An arginine stands on a β-strand of the target, close to a patch of isoleucines, so charged and hydrophobic surfaces meet within a single site. The target is the UPF0125 protein CGU29_11225 from Pseudomonadota, or possibly one domain of it, and the binder is an antibody Fv.

Target sequence: MKIEVIYAGRQRQAIVAVNVEDDASIEAAIRKSGILQQFPEIDLASQKVGIFGKPKPLDTLLKAGDRIEIYRPAMAGARKRSGGDEADSE

Starting binder: VH: EVQLVESGGGLVQPGRSLRLSCAASGFTFSDNNMHWARQVPGKGLEWVSGINSQGGSTEYADSVKGRFAMSRDNAKNSLYLEMNSLRTEDTALYYCAKEIEVITVSLQYGLDVWGQGTTVTVSS VL: DIQMTQSPSSLSASVGDRVTITCRASQSVLFFLSWYQQKPGKAPKLLINSITNLQSGVPPWFSGSGSGTDFTLTISSLQPEDFATYYCQQSRLRRWTFGQGTKVEIK

In silico complex, binder last:
């Protein structure tokens, strides 16, 4: 099945298409897409992922037509917690 | 040339059904997600539905969900919209539109090719 | 669903004017924001995708800007062929939505 993976970085953004096995995980699709090699700044340990605006664990199984979103990293320094630039907003 | 041609519009009574078709040419239809949009004359655009390139995933606007069914036949380069339980508020010009194909790393997204539309009038 | 609100609904302008049209989303659309131009009796034409990316053949006096929820289409020097209705559109979620449109008329 064809899956789209998006990278929604602050300075760089991309959409990549990848073909995966049925019931592939989010992590499997991201790694197969080659997006991690093209954008070495992506670190799945610190960056949230989701499907159509909803955050999901990396081991979530995909369905046909899903689009994976890789969000900006969580801010490590001091910042307001009431309304950040988390995975759900940008 | 890339071309989308809608057909099947007409005048129908409320509660009846109508099937719209869209014939595609000039591109690899089976590689492209497809959409229907509509427009009441003199009013704004409304997205109606979308289908992925292989037909396994469909989505509908709330205003039509449960009444409209979108499908495609990739062997015939054809897109369909089955409209059931039609209401007067479904009266509009209906457009078929092609989504930009994502092949590799890209920032290209949106509806890059549109048909000229087919008119549906739902009236007593 | 994400609501897309354009402002203004219409405007009158003269050739050579700078025109700005705003589009506000009820929640983040990331970079999935497109602008369309529509002239009377014609199908919509994709003008800009991914907030800032001008489509082939679009004049250089068009530009897009913004992020997340707030977006602007700018026509830096309005030409006679630019009198049209403009729509923003989000494609982030499964259900796509258009803004209500902004009609740009000759003054």
């Amino acid at each position: 099945m064809k899956i789209e993976v998006i990278y929604a970085g602050r300075q760089r953004q991309a959409i990549v298409a990848v073909n995966v096995e049925d019931d592939a995980s989010i992590e499997a699709a991201i790694r197969k897409s080659g997006i991690l090699q093209q954008f070495p700044e992506i670190d799945l340990a610190s960056q949230k992922v989701g499907i159509f605006g909803k955050p999901k664990p990396l081991d979530t199984l995909l369905k046909a037509g899903d689009r994976i979103e890789i969000y900006r990293p969580a801010m490590a320094g001091a910042r307001k917690r009431s309304g950040g630039d988390e995975a759900d907003s940008e | 040339e890339v071309q989308l041609v809608e057909s099947g519009g007409g005048l129908v009574q409320p509660g009846r059904s109508l099937r719209l078709s869209c014939a595609a040419s000039g591109f690899t239809f089976s590689d492209n997600n497809m959409h229907w949009a509509r427009q009441v004359p003199g009013k704004g655009l409304e997205w109606v539905s979308g289908i992925n390139s292989q037909g396994g995933s469909t989505e509908y606007a709330d205003s039509v969900k449960g009444r409209f069914a979108m499908s495609r036949d990739n062997a015939k380069n054809s897109l369909y919209l089955e409209m059931n339980s039609l209401r007067t508020e479904d009266t509009a010009l209906y457009y078929c539109a092609k989504e930009i194909e994502v092949i590799t790393v890209s920032l290209q997204y949106g509806l890059d090719v549109w048909g000229q539309g087919t008119t549906v009038t739902v009236s007593s | 669903d994400i609501q897309m609100t354009q402002s203004p609904s219409s405007l009158s302008a003269s050739v050579g004017d700078r025109v700005t049209i705003t589009c506000r989303a009820s929640q983040s659309v990331l970079f999935f924001l497109s602008w369309y131009q529509q002239k009377p009796g014609k199908a919509p034409k994709l003008l800009i995708n991914s907030i800032t990316n001008l489509q082939s053949g679009v004049p250089p006096w068009f530009s897009g800007s913004g992020s997340g929820t707030d977006f602007t289409l700018t026509i830096s020097s309005l030409q006679p062929e630019d009198f049209a209705t403009y729509y923003c559109q989000q494609s982030r979620l499964r259900r796509w939505t258009f803004g209500q449109g902004t009609k740009v008329e000759i003054k």

All structures and outcomes here come from a structural model, so they are plausible predictions that no experiment has verified. Heavy-chain residues carry the prefix H:, light-chain residues L:, and target residues none. Numbering runs sequentially along each chain rather than following an antibody scheme. Each mutant is compared with the baseline, the best design so far, which begins as the starting binder.

The first mutant changes V to D at position H:102 and S to Y at position L:91. In CDR-H3, H:V102 rests against I15, V16 and A17 and makes a backbone hydrogen bond to K2. In CDR-L3, L:S91 makes one to R67. Is this mutant at least as good as the baseline? No, it is predicted to fall far short, and the model cannot place it reliably on the target. A charge against hydrophobic residues could be responsible, as could a bulky ring replacing a small serine.

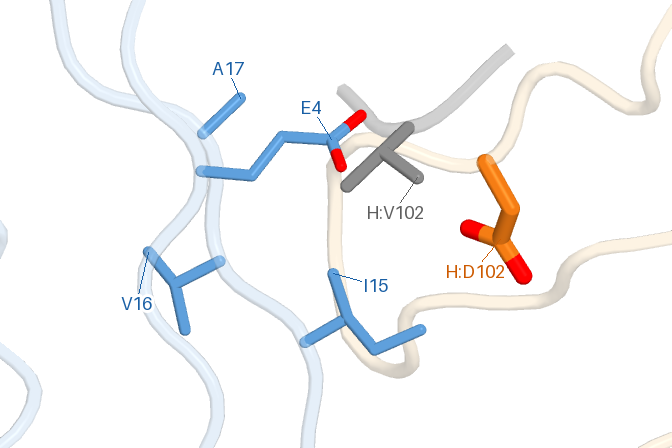
V to D at position H:102, overlaid on the baseline pose near E4, I15, V16 and A17, with the old side chain gray, the new one orange and the target's residues blue. The close-ups each come from a single predicted structure, whose polar contacts are dashed; the text counts only contacts that most of the models share.

Take T to V at position H:104 with V to L at position H:105. H:T104 only grazes I15 and V16, while H:V105 sits against V16, Q38 and F39. How does the pair affect predicted affinity? It probably lowers it. H:V104 remains peripheral, and H:L105 loses F39 and merely brushes V16 and Q38. H:V102 also slips off V16, and L:L30 off E90. Leucine may fit this spot less well than the compact valine, though neither change is tried alone.

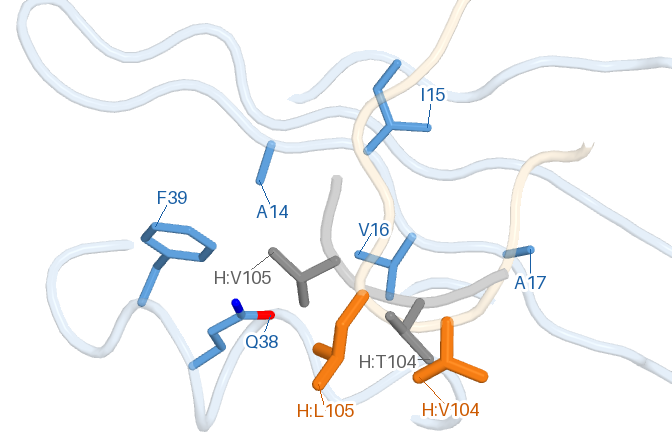
V to L at position H:105 and T to V at position H:104, with A14, I15, V16, A17, Q38 and F39.

Now consider F to Y at position L:32 and S to G at position L:91. L:F32, in CDR-L1, lies against I6, I15 and R67, the arginine that the L:S91 backbone also holds. Do these changes strengthen or weaken the modelled complex? They weaken it. The tyrosine keeps its packing and adds a hydrogen bond to R67, and glycine keeps the backbone bond. However, H:Y109 loses its hold on R67 and I15, and L:L30 leaves E90. The new hydrogen bond may simply displace an existing one.

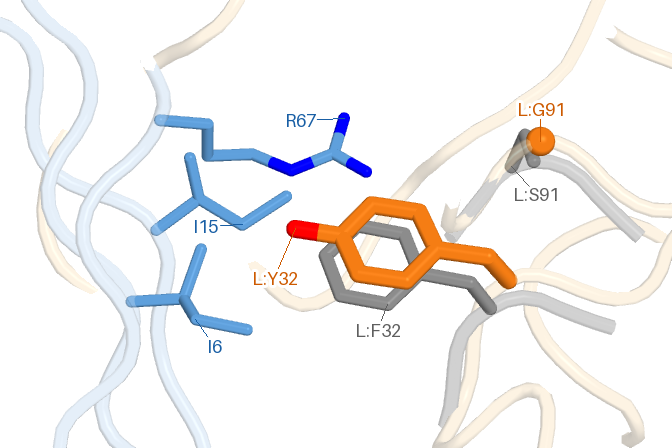
F to Y at position L:32 and S to G at position L:91, with I6, I15 and R67.

Another mutant pairs V to L at position H:102, where valine covers I15 through A17, with S to D at position L:91, the backbone partner of R67. Is the association expected to become less stable? Yes, much less. H:L102 reaches E4 but gives up V16 and the bond to K2. H:D91's counterpart in the baseline bonds to R67 through its backbone, and the aspartate at L:91 does only the same, while L:R94 loses its salt bridge to D66. Either change could be disturbing the fit.

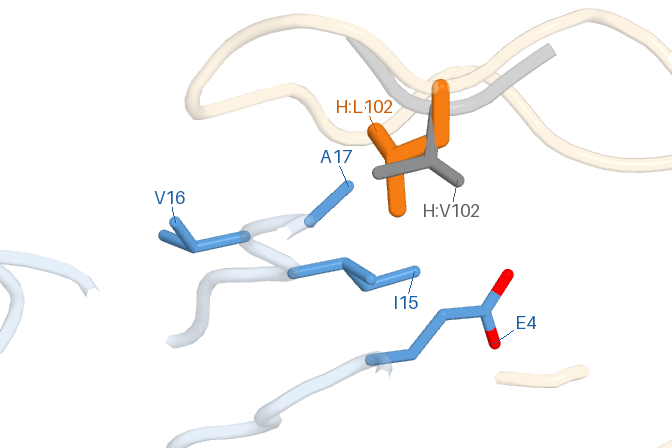
V to L at position H:102, with E4, I15, V16 and A17.

Next come S to A at position H:57 and R to F at position L:94. H:S57, in CDR-H2, skims A64 and G65. L:R94, in CDR-L3, leans on F52 and forms a salt bridge with D66. Does this mutant measure up to the baseline? No, its predicted binding is far poorer, with no dependable pose. The arginine is the likelier loss, since phenylalanine could pack against F52 but cannot pair with an aspartate.

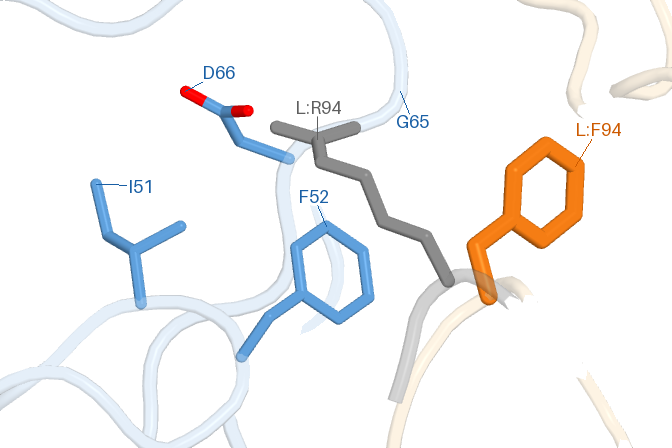
R to F at position L:94, overlaid on the baseline pose near I51, F52, G65 and D66.

Suppose we make S to T at position H:57 and S to T at position H:106. The first serine lies lightly against A64 and G65, and the second bonds to I15, backbone to backbone. What happens to computed affinity? It probably stays about the same. H:T57 gains a hydrogen bond to the A64 backbone, H:T106 keeps the bond to I15, and L:L30 loses E90. The added methyl groups seem to be tolerated without benefit, and the baseline stays as it is.

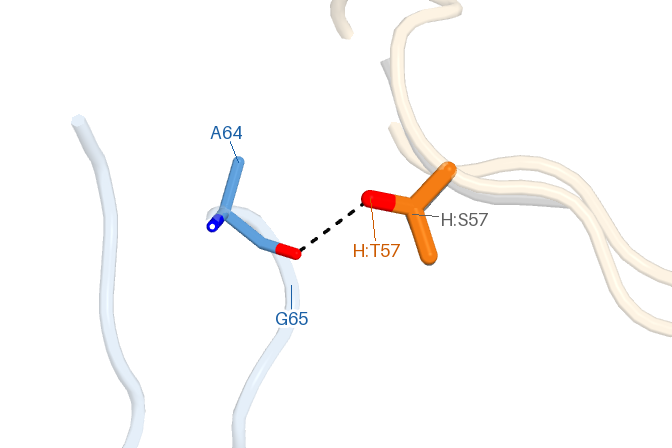
S to T at position H:57, with A64 and G65.

Consider Q to N at position H:108 with F to I at position L:31. H:Q108 just brushes I15, whereas L:F31, in CDR-L1, spreads across I6, A8, Q13 and I15. Is the modelled complex stronger or weaker? It is weaker. H:N108 makes no lasting contact, and L:I31 retains only Q13 and I15. H:V102 also loses V16, and L:L93 loses F52. The reduced coverage at L:31 may explain some of the decline.

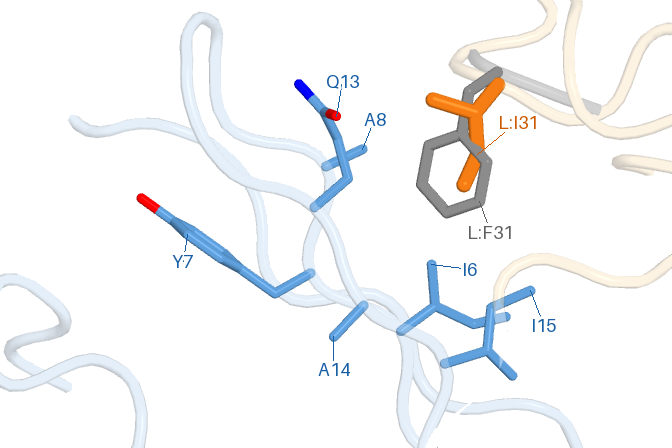
F to I at position L:31, with I6, Y7, A8, Q13, A14 and I15.

What of F to Q at position L:31 and F to A at position L:32? Together these rings cover I6, A8, Q13, I15 and R67. Does replacing them make the predicted association less stable? Yes, by a wide margin, and no convincing pose emerges. A polar side chain and a tiny one probably leave too little hydrophobic surface to meet the target's isoleucines.

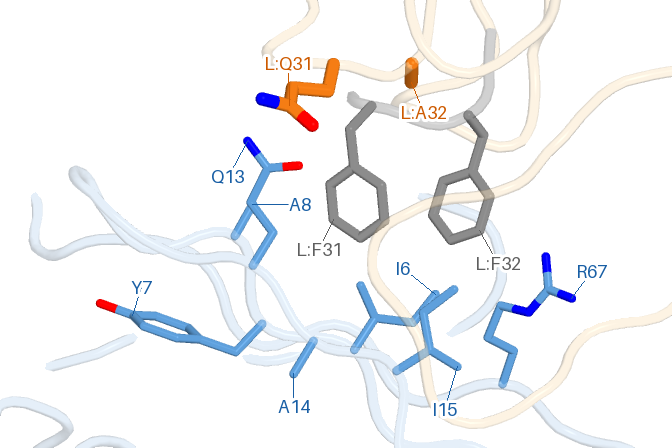
F to Q at position L:31 and F to A at position L:32, with I6, Y7, A8, Q13, A14, I15 and R67.

A single change, F to A at position L:31, removes the ring that lies over I6, A8, Q13 and I15. Does the mutant clear the bar set by the baseline? No, it is predicted to miss by a long way, and the model settles on no binding mode. Since nothing else changes, this ring appears to be an anchor of the interface.

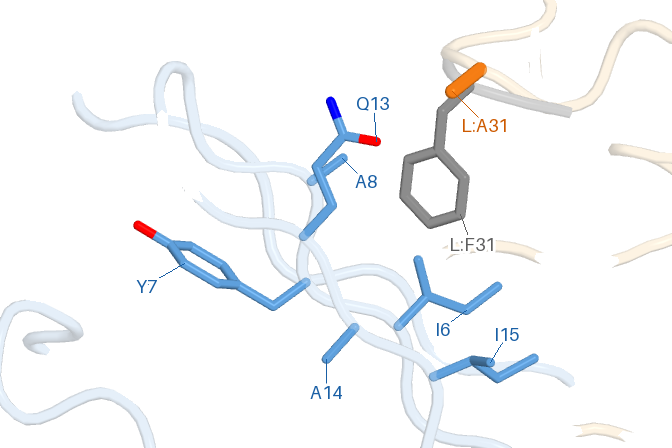
F to A at position L:31, with I6, Y7, A8, Q13, A14 and I15.

Now take Q to V at position H:108 alone, where glutamine has only a glancing contact with I15. How does predicted affinity respond? It probably falls. Valine touches I15 just as lightly. H:Y109 gains a hydrogen bond to E4, but H:V102 and H:V105 both lose V16, and L:L30 loses E90. A residue that hardly meets the target may still shape the loop that positions its neighbors.

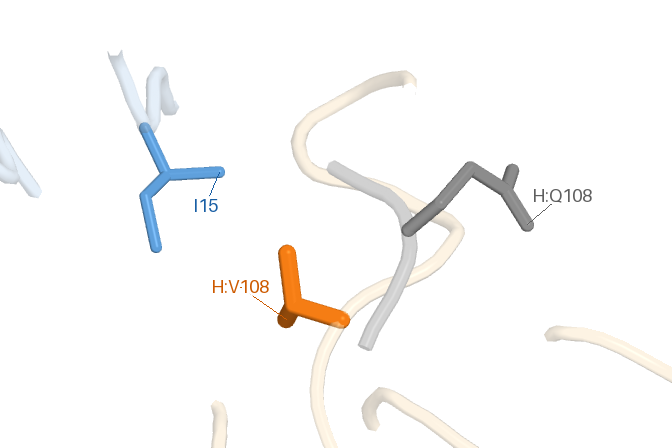
Q to V at position H:108, with I15.

The next mutant combines N to K at position H:33 and W to Q at position L:96. H:N33, in CDR-H1, is at the edge of contact with E4, and L:W96, in CDR-L3, has no consistent contact with the target. Does the pair strengthen or weaken the modelled complex? It strengthens it, and this mutant becomes the baseline. H:K33 forms a salt bridge with E4, although it also lies near the like charge of R67. L:Q96 stays off the target, and L:L30 loses E90. The salt bridge is a tempting explanation, but an indirect effect of L:96 is also possible.

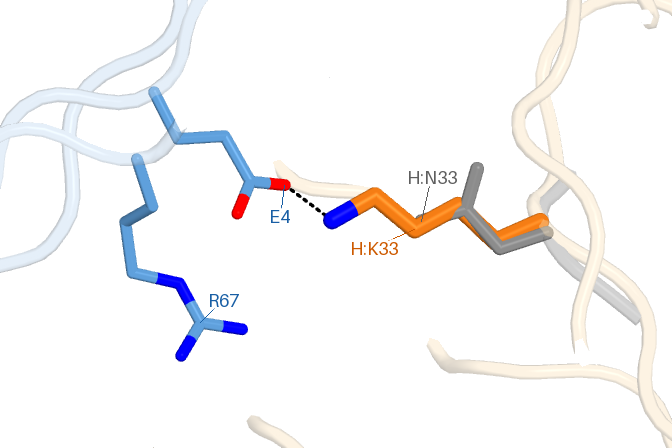
N to K at position H:33, with E4 and R67.

On this baseline, F to I at position L:31 is tried alone, again replacing the ring over I6, A8, Q13 and I15. Is the association expected to lose stability? Yes, it becomes less stable. Isoleucine once more keeps Q13 and I15 but misses I6 and A8. Being hydrophobic seems insufficient here without the breadth of the ring.

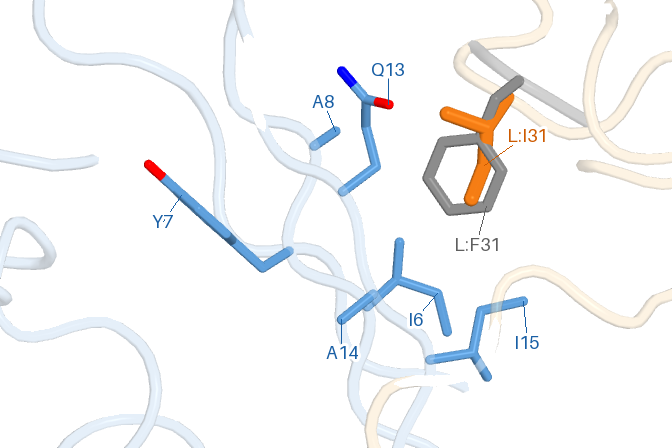
F to I at position L:31 on the updated baseline, with I6, Y7, A8, Q13, A14 and I15.

Consider L to K at position L:30 and F to K at position L:32. L:L30 lies against A8 and E69, and L:F32 against I6, I15 and R67. Can this mutant equal the baseline? No, it is predicted to bind far less well, and its placement is uncertain. Lysine at L:30 might suit E69, but lysine at L:32 would bring a positive charge up to R67 and the isoleucines, which is probably costly.

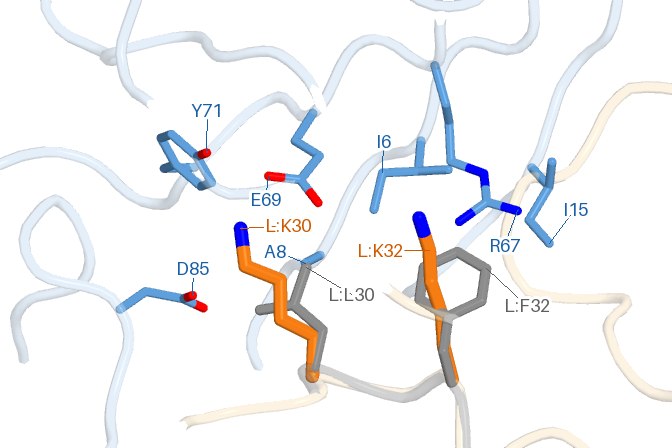
L to K at position L:30 and F to K at position L:32, overlaid on the baseline pose near I6, A8, I15, R67, E69, Y71 and D85.

Take F to L at position L:32 by itself, replacing the same ring against I6, I15 and R67. What does this do to computed affinity? It probably raises it, and the change is carried forward. Leucine only lightly meets I6 and R67, while H:E101 in CDR-H3 gains a salt bridge with K2. The local contacts do not explain the gain, though a smaller hydrophobic side chain may let the rest of the interface settle better.

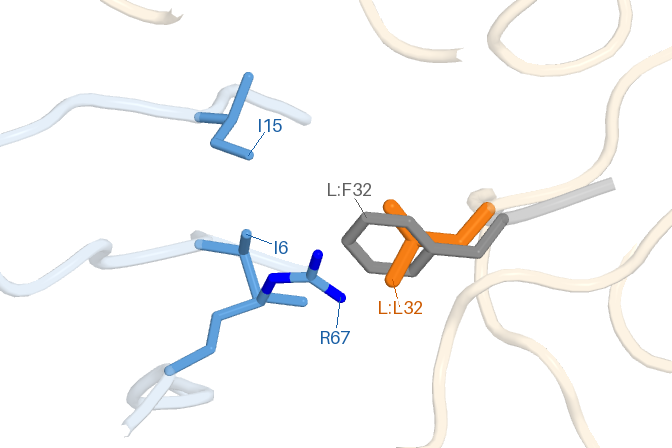
F to L at position L:32, with I6, I15 and R67.

In CDR-H3, we now make I to T at position H:103 and Y to T at position H:109. H:I103 grazes V16 and A17, while H:Y109 lies against R67 and hydrogen bonds to it. Does the modelled complex grow stronger or weaker? Stronger, and both changes join the baseline. H:T103 makes a backbone-to-backbone hydrogen bond with A17, and H:T109 trades R67 for packing against I15. Threonine suits extended backbones and may help the loop lie along the target strand, although the two contributions cannot be separated.

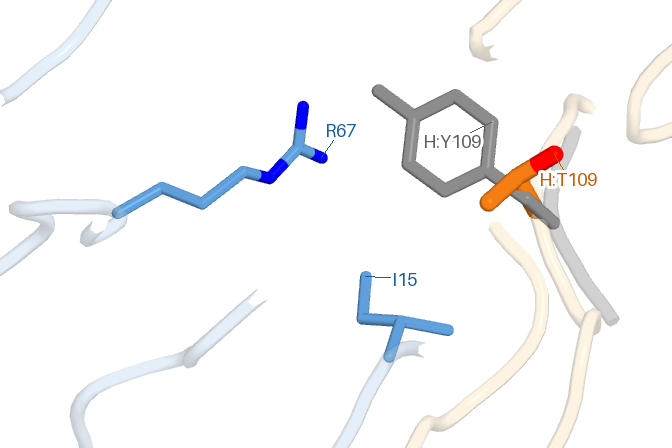
Y to T at position H:109, with I15 and R67.

What about F to M at position L:31, where the ring now covers I6, A8, Q13 and A14? Does it make the predicted association less stable? Yes, stability drops. Methionine reaches I6, Q13 and A14 but not A8, and the bond between H:T103 and A17 disappears. A flexible chain apparently fills this space less well than a flat, rigid ring.

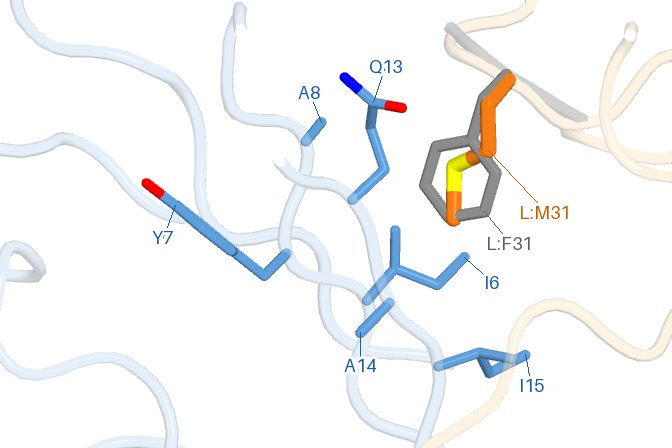
F to M at position L:31, with I6, Y7, A8, Q13, A14 and I15.

K to N at position H:33 restores the original residue in place of the lysine that pairs with E4 and sits near R67. Is the mutant as good as the baseline? Yes, it is predicted to roughly match it, so the baseline keeps its lysine. H:N33 only skims E4, and the salt bridge between H:E101 and K2 is also lost. These bridges seem to add little here, perhaps because repulsion from R67 offsets them. That casts doubt on crediting the earlier gain to lysine alone.

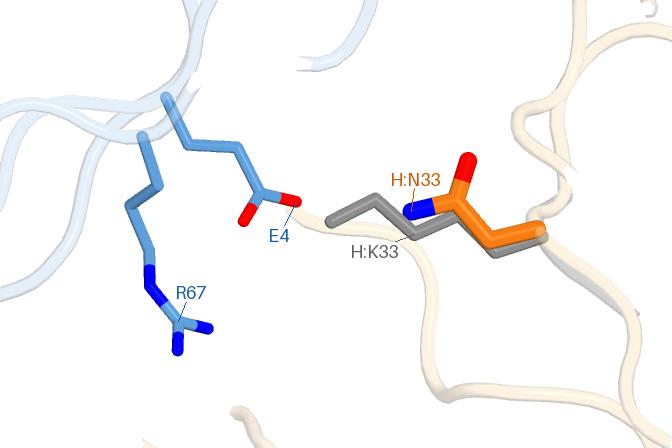
K to N at position H:33, with E4 and R67.

The best design overall carries N to K at position H:33, I to T at position H:103, Y to T at position H:109, F to L at position L:32 and W to Q at position L:96. It is predicted to bind far better than the starting binder, with a confidently modelled interface.

Final binder: VH: EVQLVESGGGLVQPGRSLRLSCAASGFTFSDNKMHWARQVPGKGLEWVSGINSQGGSTEYADSVKGRFAMSRDNAKNSLYLEMNSLRTEDTALYYCAKEIEVTTVSLQTGLDVWGQGTTVTVSS VL: DIQMTQSPSSLSASVGDRVTITCRASQSVLFLLSWYQQKPGKAPKLLINSITNLQSGVPPWFSGSGSGTDFTLTISSLQPEDFATYYCQQSRLRRQTFGQGTKVEIK

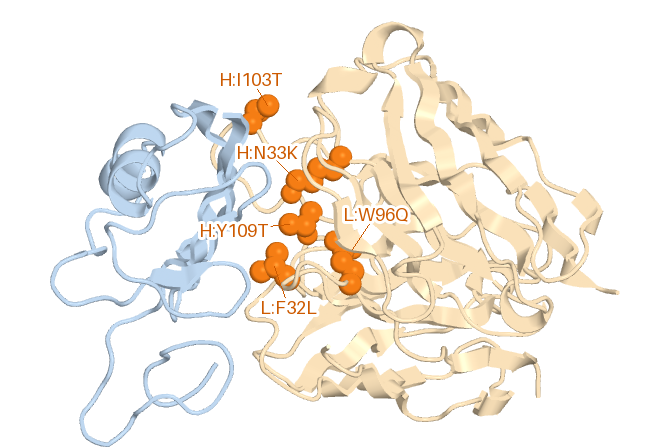
The whole final complex, with the target pale blue, the binder pale orange and the side chains that differ from the start as orange spheres.

For this target, the predictions favor hydrophobic cover over I6, A8 and their neighbors. The clearest preference is phenylalanine at L:31, where alanine, isoleucine and methionine each do worse. Next door at L:32, leucine is preferred to phenylalanine.

They also favor a CDR-H3 that follows the strand from I15 to A17, with backbone hydrogen bonds from H:T103 and H:S106 and compact side chains at H:V102, H:V105 and H:T109. Much of this evidence comes from paired changes, but glutamine at H:108 is preferred to valine on its own. In CDR-L3, the favored design keeps the small L:S91 beside R67, arginines at L:92 and L:94 for E69 and D66, and L:L93 against F52. Lysine at H:33 appears optional.

The predictions argue against removing the L:31 ring and, less directly, against putting charges on the hydrophobic patches, lengthening the CDR-H3 valines or giving up L:R94. An added hydrogen bond or salt bridge seems to help only when the surrounding fit holds.